Designing a minibinder for a secreted Nonomuraea protein

The surface this binder covered was a stretch of beta strands and neighbouring loops on a secreted protein from Nonomuraea, rich in aromatic side chains and dotted with lysines. Nothing here was measured: every structure and effect is a prediction.

The target, possibly one domain of the full protein: MIRSSNGAARVGSLRRVLATAANSALLAAVAATVTSTPVSAASASAACTWRTVETRNFASNNAWLKLKVNGCGKVYMQAWWPPNKKFKCSIYSESGQKLNSFTVNANGCTSNEISVGSKKVYAHVWVTDLYTGKFLATANTSFYRAD

The starting 94-residue minibinder: DLAAFLAEDDELAQEFAAWVERQFDDEVPLTPAQVFRFLDERFGGTPERRRRIEEAREEFERSGAGDDTNLFQEGLFSDLQELGELLQARRAAQ

Predicted starting complex, target first:
């Protein structure tokens, strides 16, 4: 980042220190041991219940980005900003590894469910105008575990 | 404030944003040296802009951040999110 010092604030965002002090109350999830038996596929634990861990509003509150986890190491993400735009939607690990990425021309995106185990992950969305290709907005969630 | 700086020139803001997203999509770390090089090459066409870039470079050097700092880990996307907000507000005012 280049921060103009000629009339701008002093500290540039290039030096912005990690400001993700999400007071994550790690709820003690009820850990359910999944026993994989052929006759008990329907006995999957209630601990594998999907919830939205973050909704991030962006584009002046005209759009949102959500990250969802199931407590058993699976995640997916969604974003929404009508009308039709080009969405590049991704899930990354905390270390920056791309775990899932796809592009759609739609009012929003919904990813496939992916297994991430015990990794901390975040959702990323990049939105461009469908016809001009111009950048419109972007957002990231904070980091979350899915287990 | 990088976002406010870039928002002064829509075309350059678009070029910067697209470049950064390409680096991110390719999983290539983005360092301060790469950003300053981009700005020198694309934004430094006037003495005023060259001066502003040099002032920012000096401030960055005084901060002590290393040349190998990965800016994606240091809030660069917060700046791009802010840029998007500024560009949307500008379009709405037109």
């Amino acid at each position: 980042m280049i921060r103009s010092s000629n009339g701008a604030a002093r500290v540039g965002s290039l030096r912005r220190v990690l400001a993700t002090a999400a007071n994550s109350a790690l709820l003690a999830a009820v850990a359910a041991t999944v026993t994989s038996t052929p006759v008990s596929a329907a006995s999957a634990s209630a601990a594998c219940t999907w919830r939205t861990v973050e909704t991030r509003n962006f584009a002046s509150n005209n759009a949102w980005l959500k990250l969802k986890v199931n407590g058993c190491g699976k995640v997916y993400m969604q974003a929404w900003w009508p009308p039709n735009k080009k969405f590049k939607c991704s899930i990354y690990s905390e270390s920056g590894q791309k775990l899932n990425s796809f592009t759609v021309n739609a009012n929003g995106c919904t990813s496939n469910e992916i297994s991430v185990g015990s990794k901390k992950v975040y959702a990323h969305v990049w939105v461009t105008d469908l016809y001009t290709g111009k950048f419109l907005a972007t957002a990231n969630t904070s980091f979350y575990r899915a287990d | 404030d990088l976002a406010a700086f870039l928002a002064e020139d829509d075309e350059l803001a678009q070029e910067f944003a697209a470049w950064v997203e390409r680096q991110f999509d390719d999983e290539v770390p983005l360092t301060p040296a790469q950003v300053f090089r981009f700005l020198d090459e694309r934004f430094g066409g006037t003495p005023e802009r060259r001066r502003r870039i040099e002032e920012a470079r000096e401030e960055f050097e005084r901060s002590g951040a290393g040349d190998d700092t990965n800016l994606f880990q240091e809030g660069l996307f917060s700046d791009l999110q802010e840029l998007g907000e500024l560009l949307q507000a500008r379009r709405a005012a037109q």

The binder met this surface mainly through helices 2 and 5. Each design was made from the best so far, called the parent, and compared with it. Edits always refer to binder residues.

The first design, L2Q, was predicted to fall far below the parent. L2, in helix 1, had only grazed target S13, and with glutamine there the model could not place the binder reliably. So slight a contact does not explain the result.

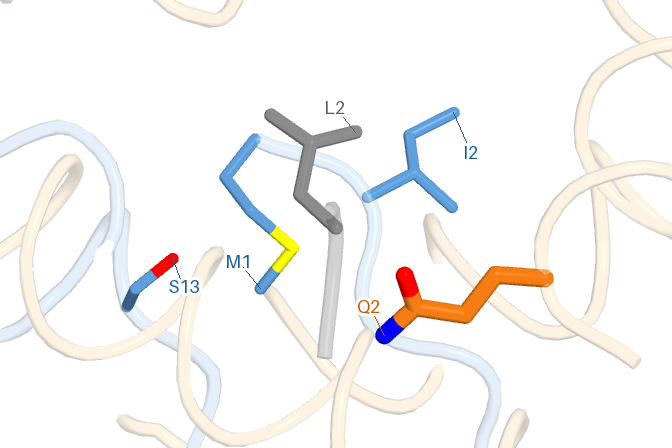
L2Q overlaid on the parent's pose near target M1, I2 and S13, with the old side chain gray, the new one orange and target residues blue. Each close-up shows one of several predicted models, with close polar atoms joined by dashes; the discussion ignores those that don't recur across predictions.

With the parent as the baseline, R91E raised predicted affinity. R91, on helix 5, had brushed target F135 and L136, while the glutamate made no lasting contact. The binder shifted, losing the salt bridge from its D25 to target K98 and a hydrogen bond from its E85 to target S60. Removing positive charge may have suited this lysine-bearing surface, but the contacts show no clear cause. R91E was carried forward.

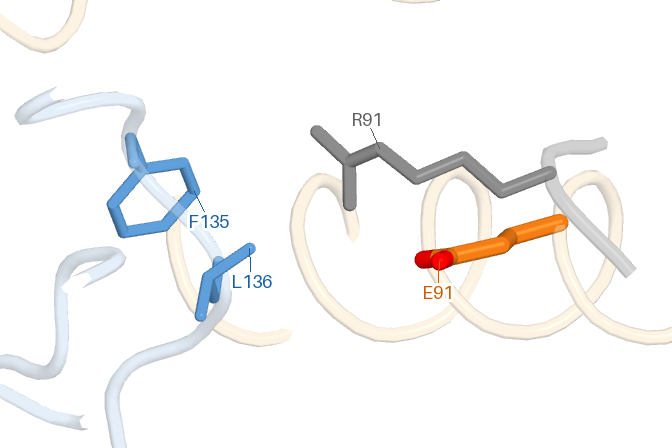
R91E beside target F135 and L136.

As a result of Q73T and E74K, both on helix 5, predicted affinity was gained. Q73 had hydrogen-bonded to target Y122, a contact threonine did not replace. E74 had rested against target F143, whereas K74 lay against both Y122 and F143 and hydrogen-bonded to the backbone of T141. Lysine's long hydrocarbon stem plausibly suits those rings, though the pose also moved and neither edit was tested alone. Both were kept in the new parent.

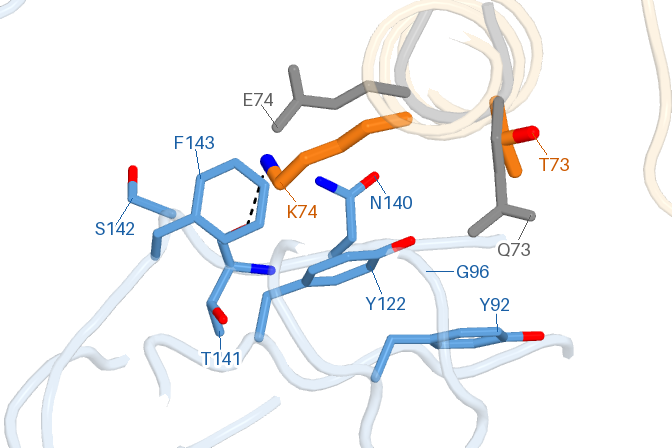
Q73T and E74K, with target residues including Y122, T141 and F143.

In the Q14D variant, the modelled interaction was greatly weakened. Q14, on helix 2, had leaned on target K134 and F135 and hydrogen-bonded to the F135 backbone. Aspartate formed a salt bridge with K134 but lost F135, and binder E21 lost its hydrogen bond to target W126. The new charge pair apparently could not make up for glutamine's reach and hydrogen bonding.

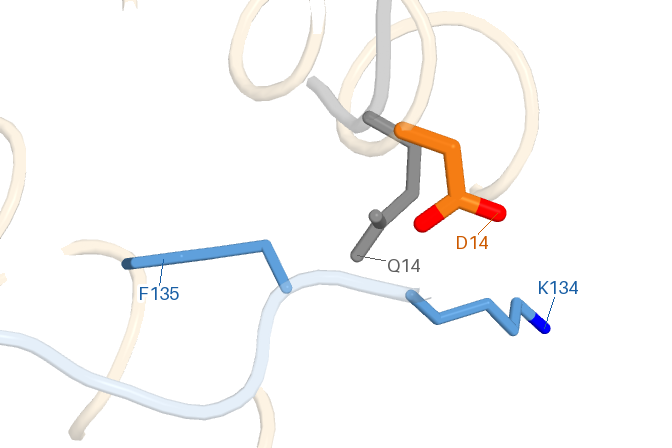
Q14D beside target K134 and F135.

The pair Q14H and E21D came out far below the parent in predicted binding. Histidine still touched target K134 but also lost F135. Further along helix 2, E21 had lain against target K88 and W126, making a salt bridge to the first and a hydrogen bond to the second. The shorter aspartate kept the bridge but not the hydrogen bond. Either edit could have been responsible.

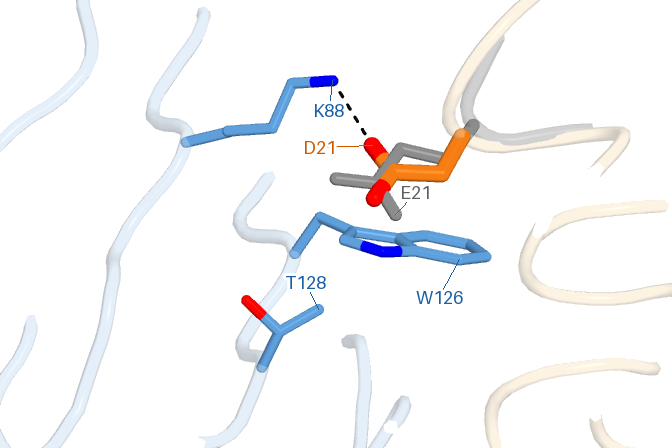
E21D with target K88, W126 and T128.

Relative to the parent, E21Y sharply lowered predicted affinity. Tyrosine settled against target K88, H124 and W126, but made neither of glutamate's polar bonds. The binder moved, restoring D25's bridge to target K98 while pulling its V20 off W126. An extra ring seemed a poor trade for the carboxylate.

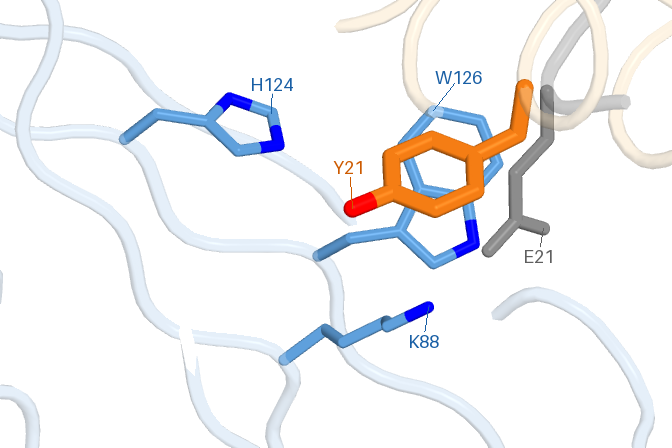
E21Y with target K88, H124 and W126, the old binder overlaid on the new pose.

With A17Y, much of the predicted affinity was lost. A17, on helix 2, had nestled against target W126 and F135, and the tyrosine variant had no dependable docking position. Two large rings probably left room for a methyl group but not for a third ring.

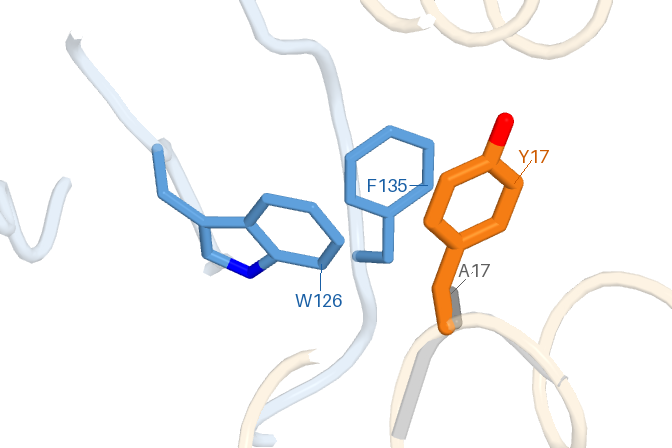
A17Y overlaid on the parent's pose beside target W126 and F135.

In the design combining Q81E and G84M on helix 5, the computed interaction was much weaker. Q81 had rested on target T138 and A139, and G84 had skimmed F135, L136 and A137. No convincing complex emerged. Glycine may let the helix approach this strand more closely than methionine can, but this design alone could not separate the edits.

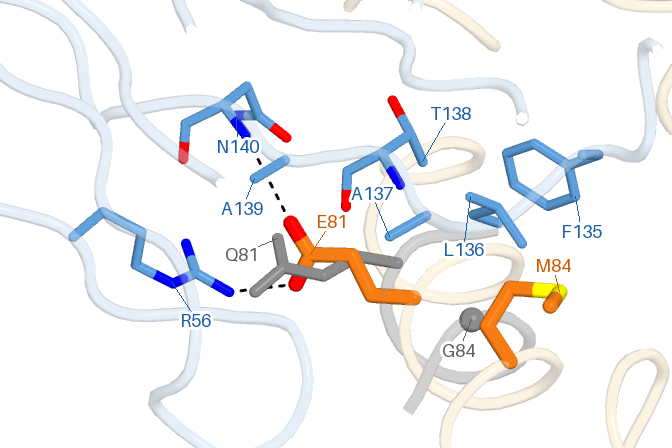
Q81E and G84M near target R56 and the stretch from F135 to N140.

The prediction for D25N placed it far below the parent. D25, on helix 2, now formed a salt bridge with target K88, which neutral asparagine reduced to a hydrogen bond. The pose shifted, and a new bridge from binder D10 to target K134 did not compensate. K88 appeared to favor a charged partner here.

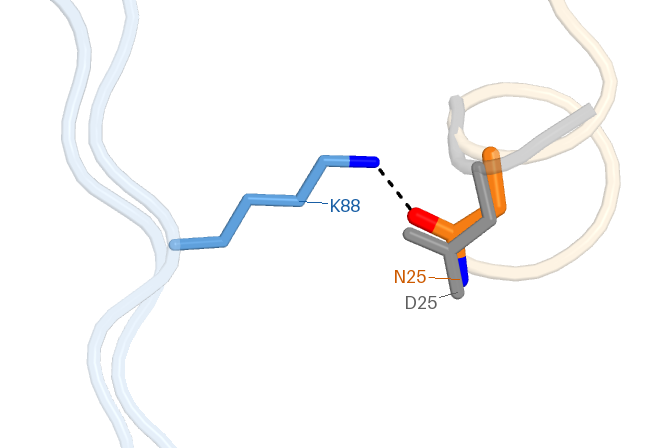
D25N beside target K88.

Made alone, Q81E kept predicted affinity at about baseline. Glutamate retained the contacts with target T138 and A139 and added a salt bridge to R56, perhaps offset by the cost of shedding water from the charges. The edit was not kept, but it pointed to G84M as the likely problem in the earlier pair.

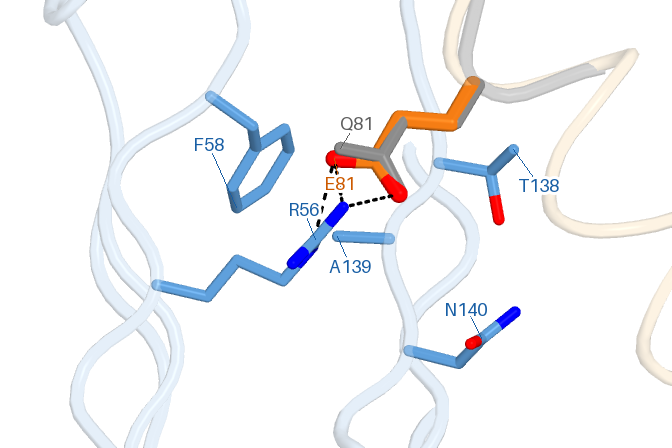
Q81E with target R56, F58, T138, A139 and N140.

E21L brought a large loss of predicted affinity. Leucine still touched target W126 but could neither hydrogen-bond to it nor pair with K88. The binder shifted, picking up contacts with target K98 and N140 while its V20 left W126 and its Q81 left T138. Hydrophobic contact alone seemed insufficient at this position.

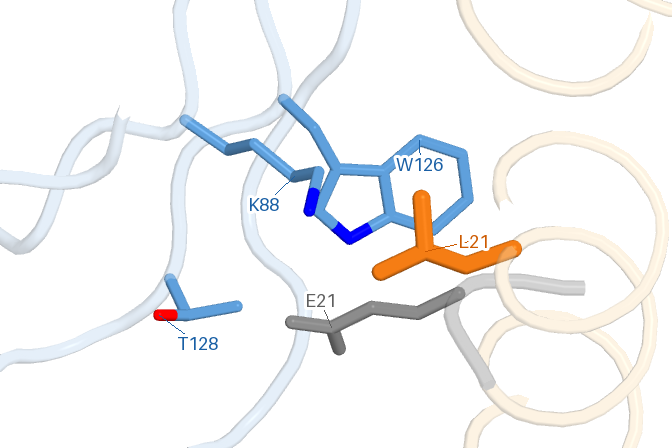
E21L with target K88, W126 and T128.

In the E21S variant, the modelled interaction was weakened, though less than with tyrosine or leucine. Serine stayed against target W126 without hydrogen-bonding to it, and replaced the K88 salt bridge with a hydrogen bond. That remaining polar link may have softened the loss.

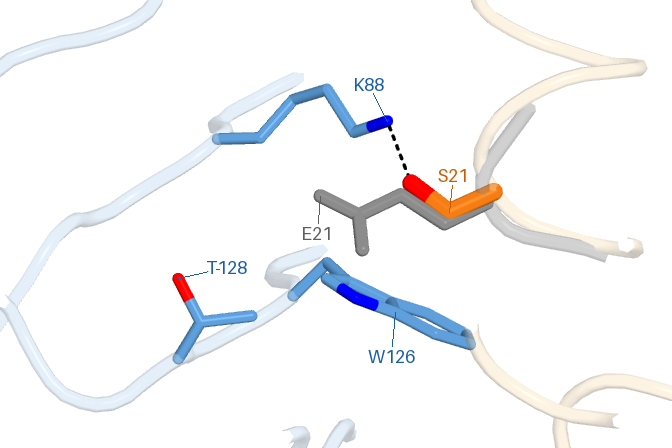
E21S with target K88, W126 and T128.

S78L was predicted to be roughly level with the parent. Serine and leucine both made only glancing contact with target N140, so this helix 5 position probably offered little to bury. The parent stayed unchanged.

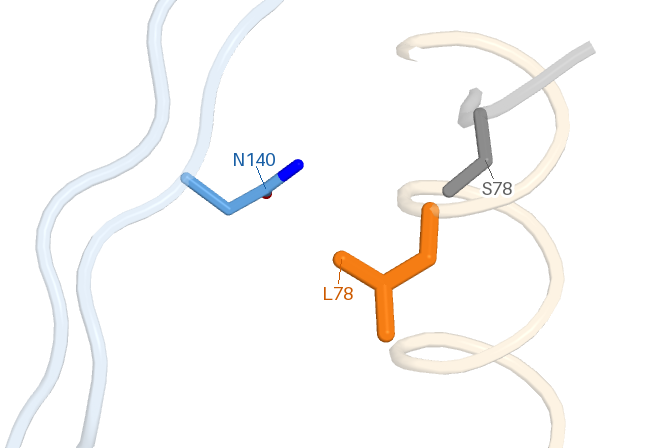
S78L beside target N140.

Against the same baseline, Q14N and A17F together lowered predicted affinity steeply, and the binder's placement became uncertain. Asparagine may have been too short to reach the backbone of target F135, and phenylalanine may have crowded W126 and F135, as suspected for tyrosine. Their shares could not be separated.

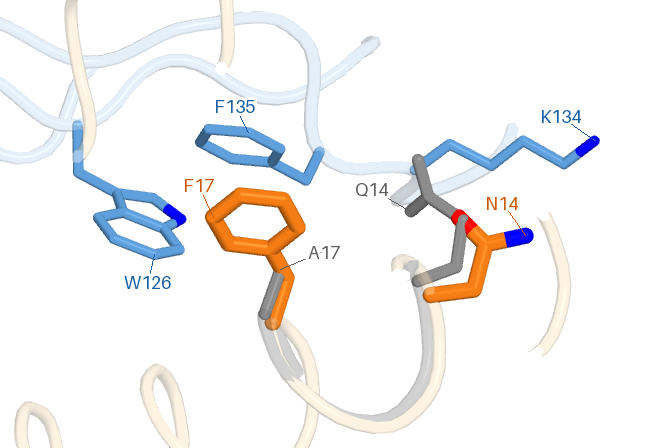
Q14N and A17F overlaid on the parent's pose near target W126, K134 and F135.

As a result of K74E and G84Y, predicted affinity fell a long way, with no trustworthy pose. One edit removed the lysine lying against target Y122 and F143, and the other put a ring where glycine had skirted F135, L136 and A137. Earlier designs had docked with E74, making crowding at position 84 a plausible, though unisolated, cause.

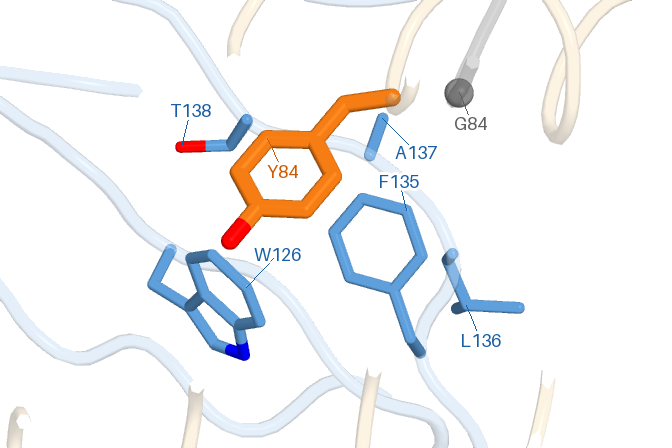
G84Y overlaid on the parent's pose near target W126 and F135 through T138.

In the E21K variant, the computed interaction was greatly weakened. Lysine still lay against target W126, but the hydrogen bond was gone and a positive charge now sat close to K88. Attraction had presumably become repulsion.

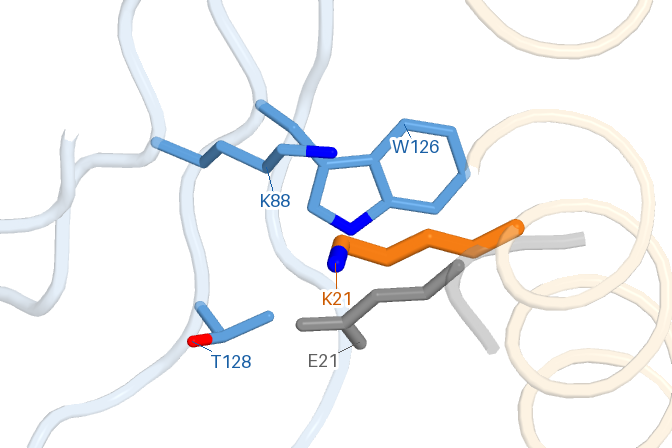
E21K with target K88, W126 and T128.

Combining E21K with Q81M put predicted binding far below the parent, and no reliable complex formed in the model. Methionine replaced the polar side chain over target T138 and A139. Since E21K was already costly alone, little can be said about Q81M except that it offered no rescue.

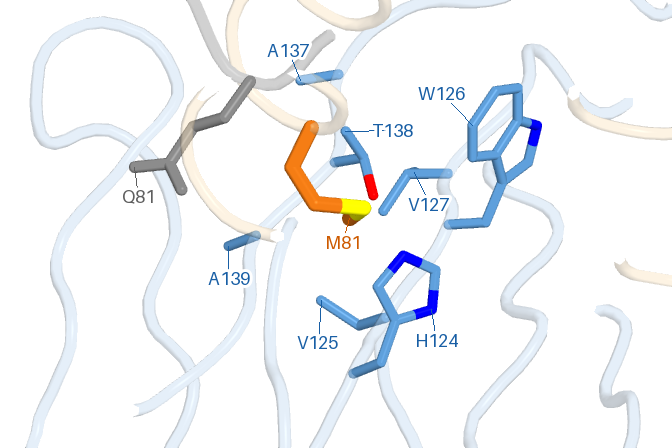
Q81M overlaid on the parent's pose near target H124, W126, T138 and A139.

Compared with the parent, A17I and E85Y strongly lowered predicted affinity, leaving the pose unresolved. Isoleucine added branched bulk beside target W126 and F135. Tyrosine replaced a helix 5 glutamate that had rested on target F58 and hydrogen-bonded to the backbone of A59 and S60. Either could have disturbed the fit.

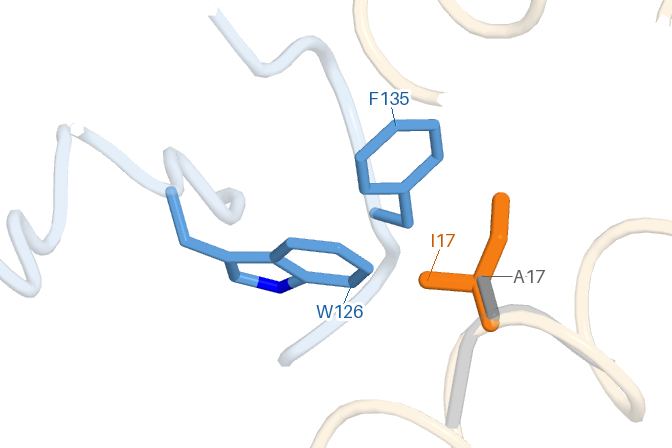
A17I overlaid on the parent's pose beside target W126 and F135.

The best design overall carried Q73T, E74K and R91E. It was predicted to bind far better than the start, with a confidently modelled interface.

Its sequence: DLAAFLAEDDELAQEFAAWVERQFDDEVPLTPAQVFRFLDERFGGTPERRRRIEEAREEFERSGAGDDTNLFTKGLFSDLQELGELLQAREAAQ

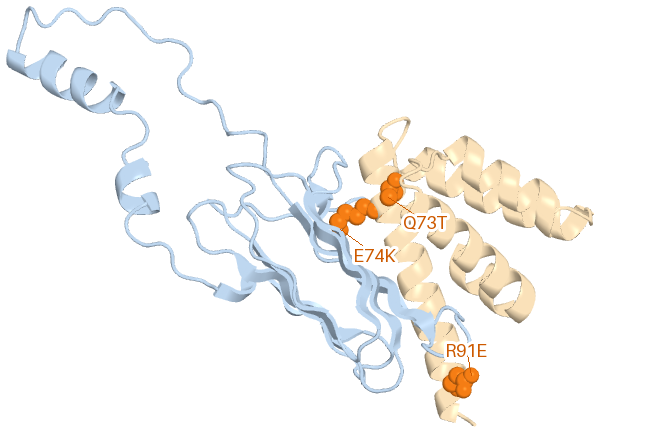
The final complex, with the target pale blue, the binder pale orange and side chains that differ from the start as orange spheres.

On helix 2, the predictions favor glutamine at 14 to reach the backbone of target F135, a small alanine at 17 against W126 and F135, and acids at 21 and 25 around K88, with E21 also hydrogen-bonding to W126. On helix 5, they favor the T73 and K74 pair near target Y122 and F143, glutamate over arginine at 91, and probably glycine at 84. Position 81 accepted glutamine or glutamate, and 78 serine or leucine.

Binder V20, F24, F77, L80, L83 and L87 covered the target's Y92, H124, W126 and F135, and E85 held the loop at A59 and S60, though none was varied alone. The predictions argue against bulk at 17 and probably 84, against neutral or positive residues facing K88, and against glutamine in place of the binder's peripheral L2.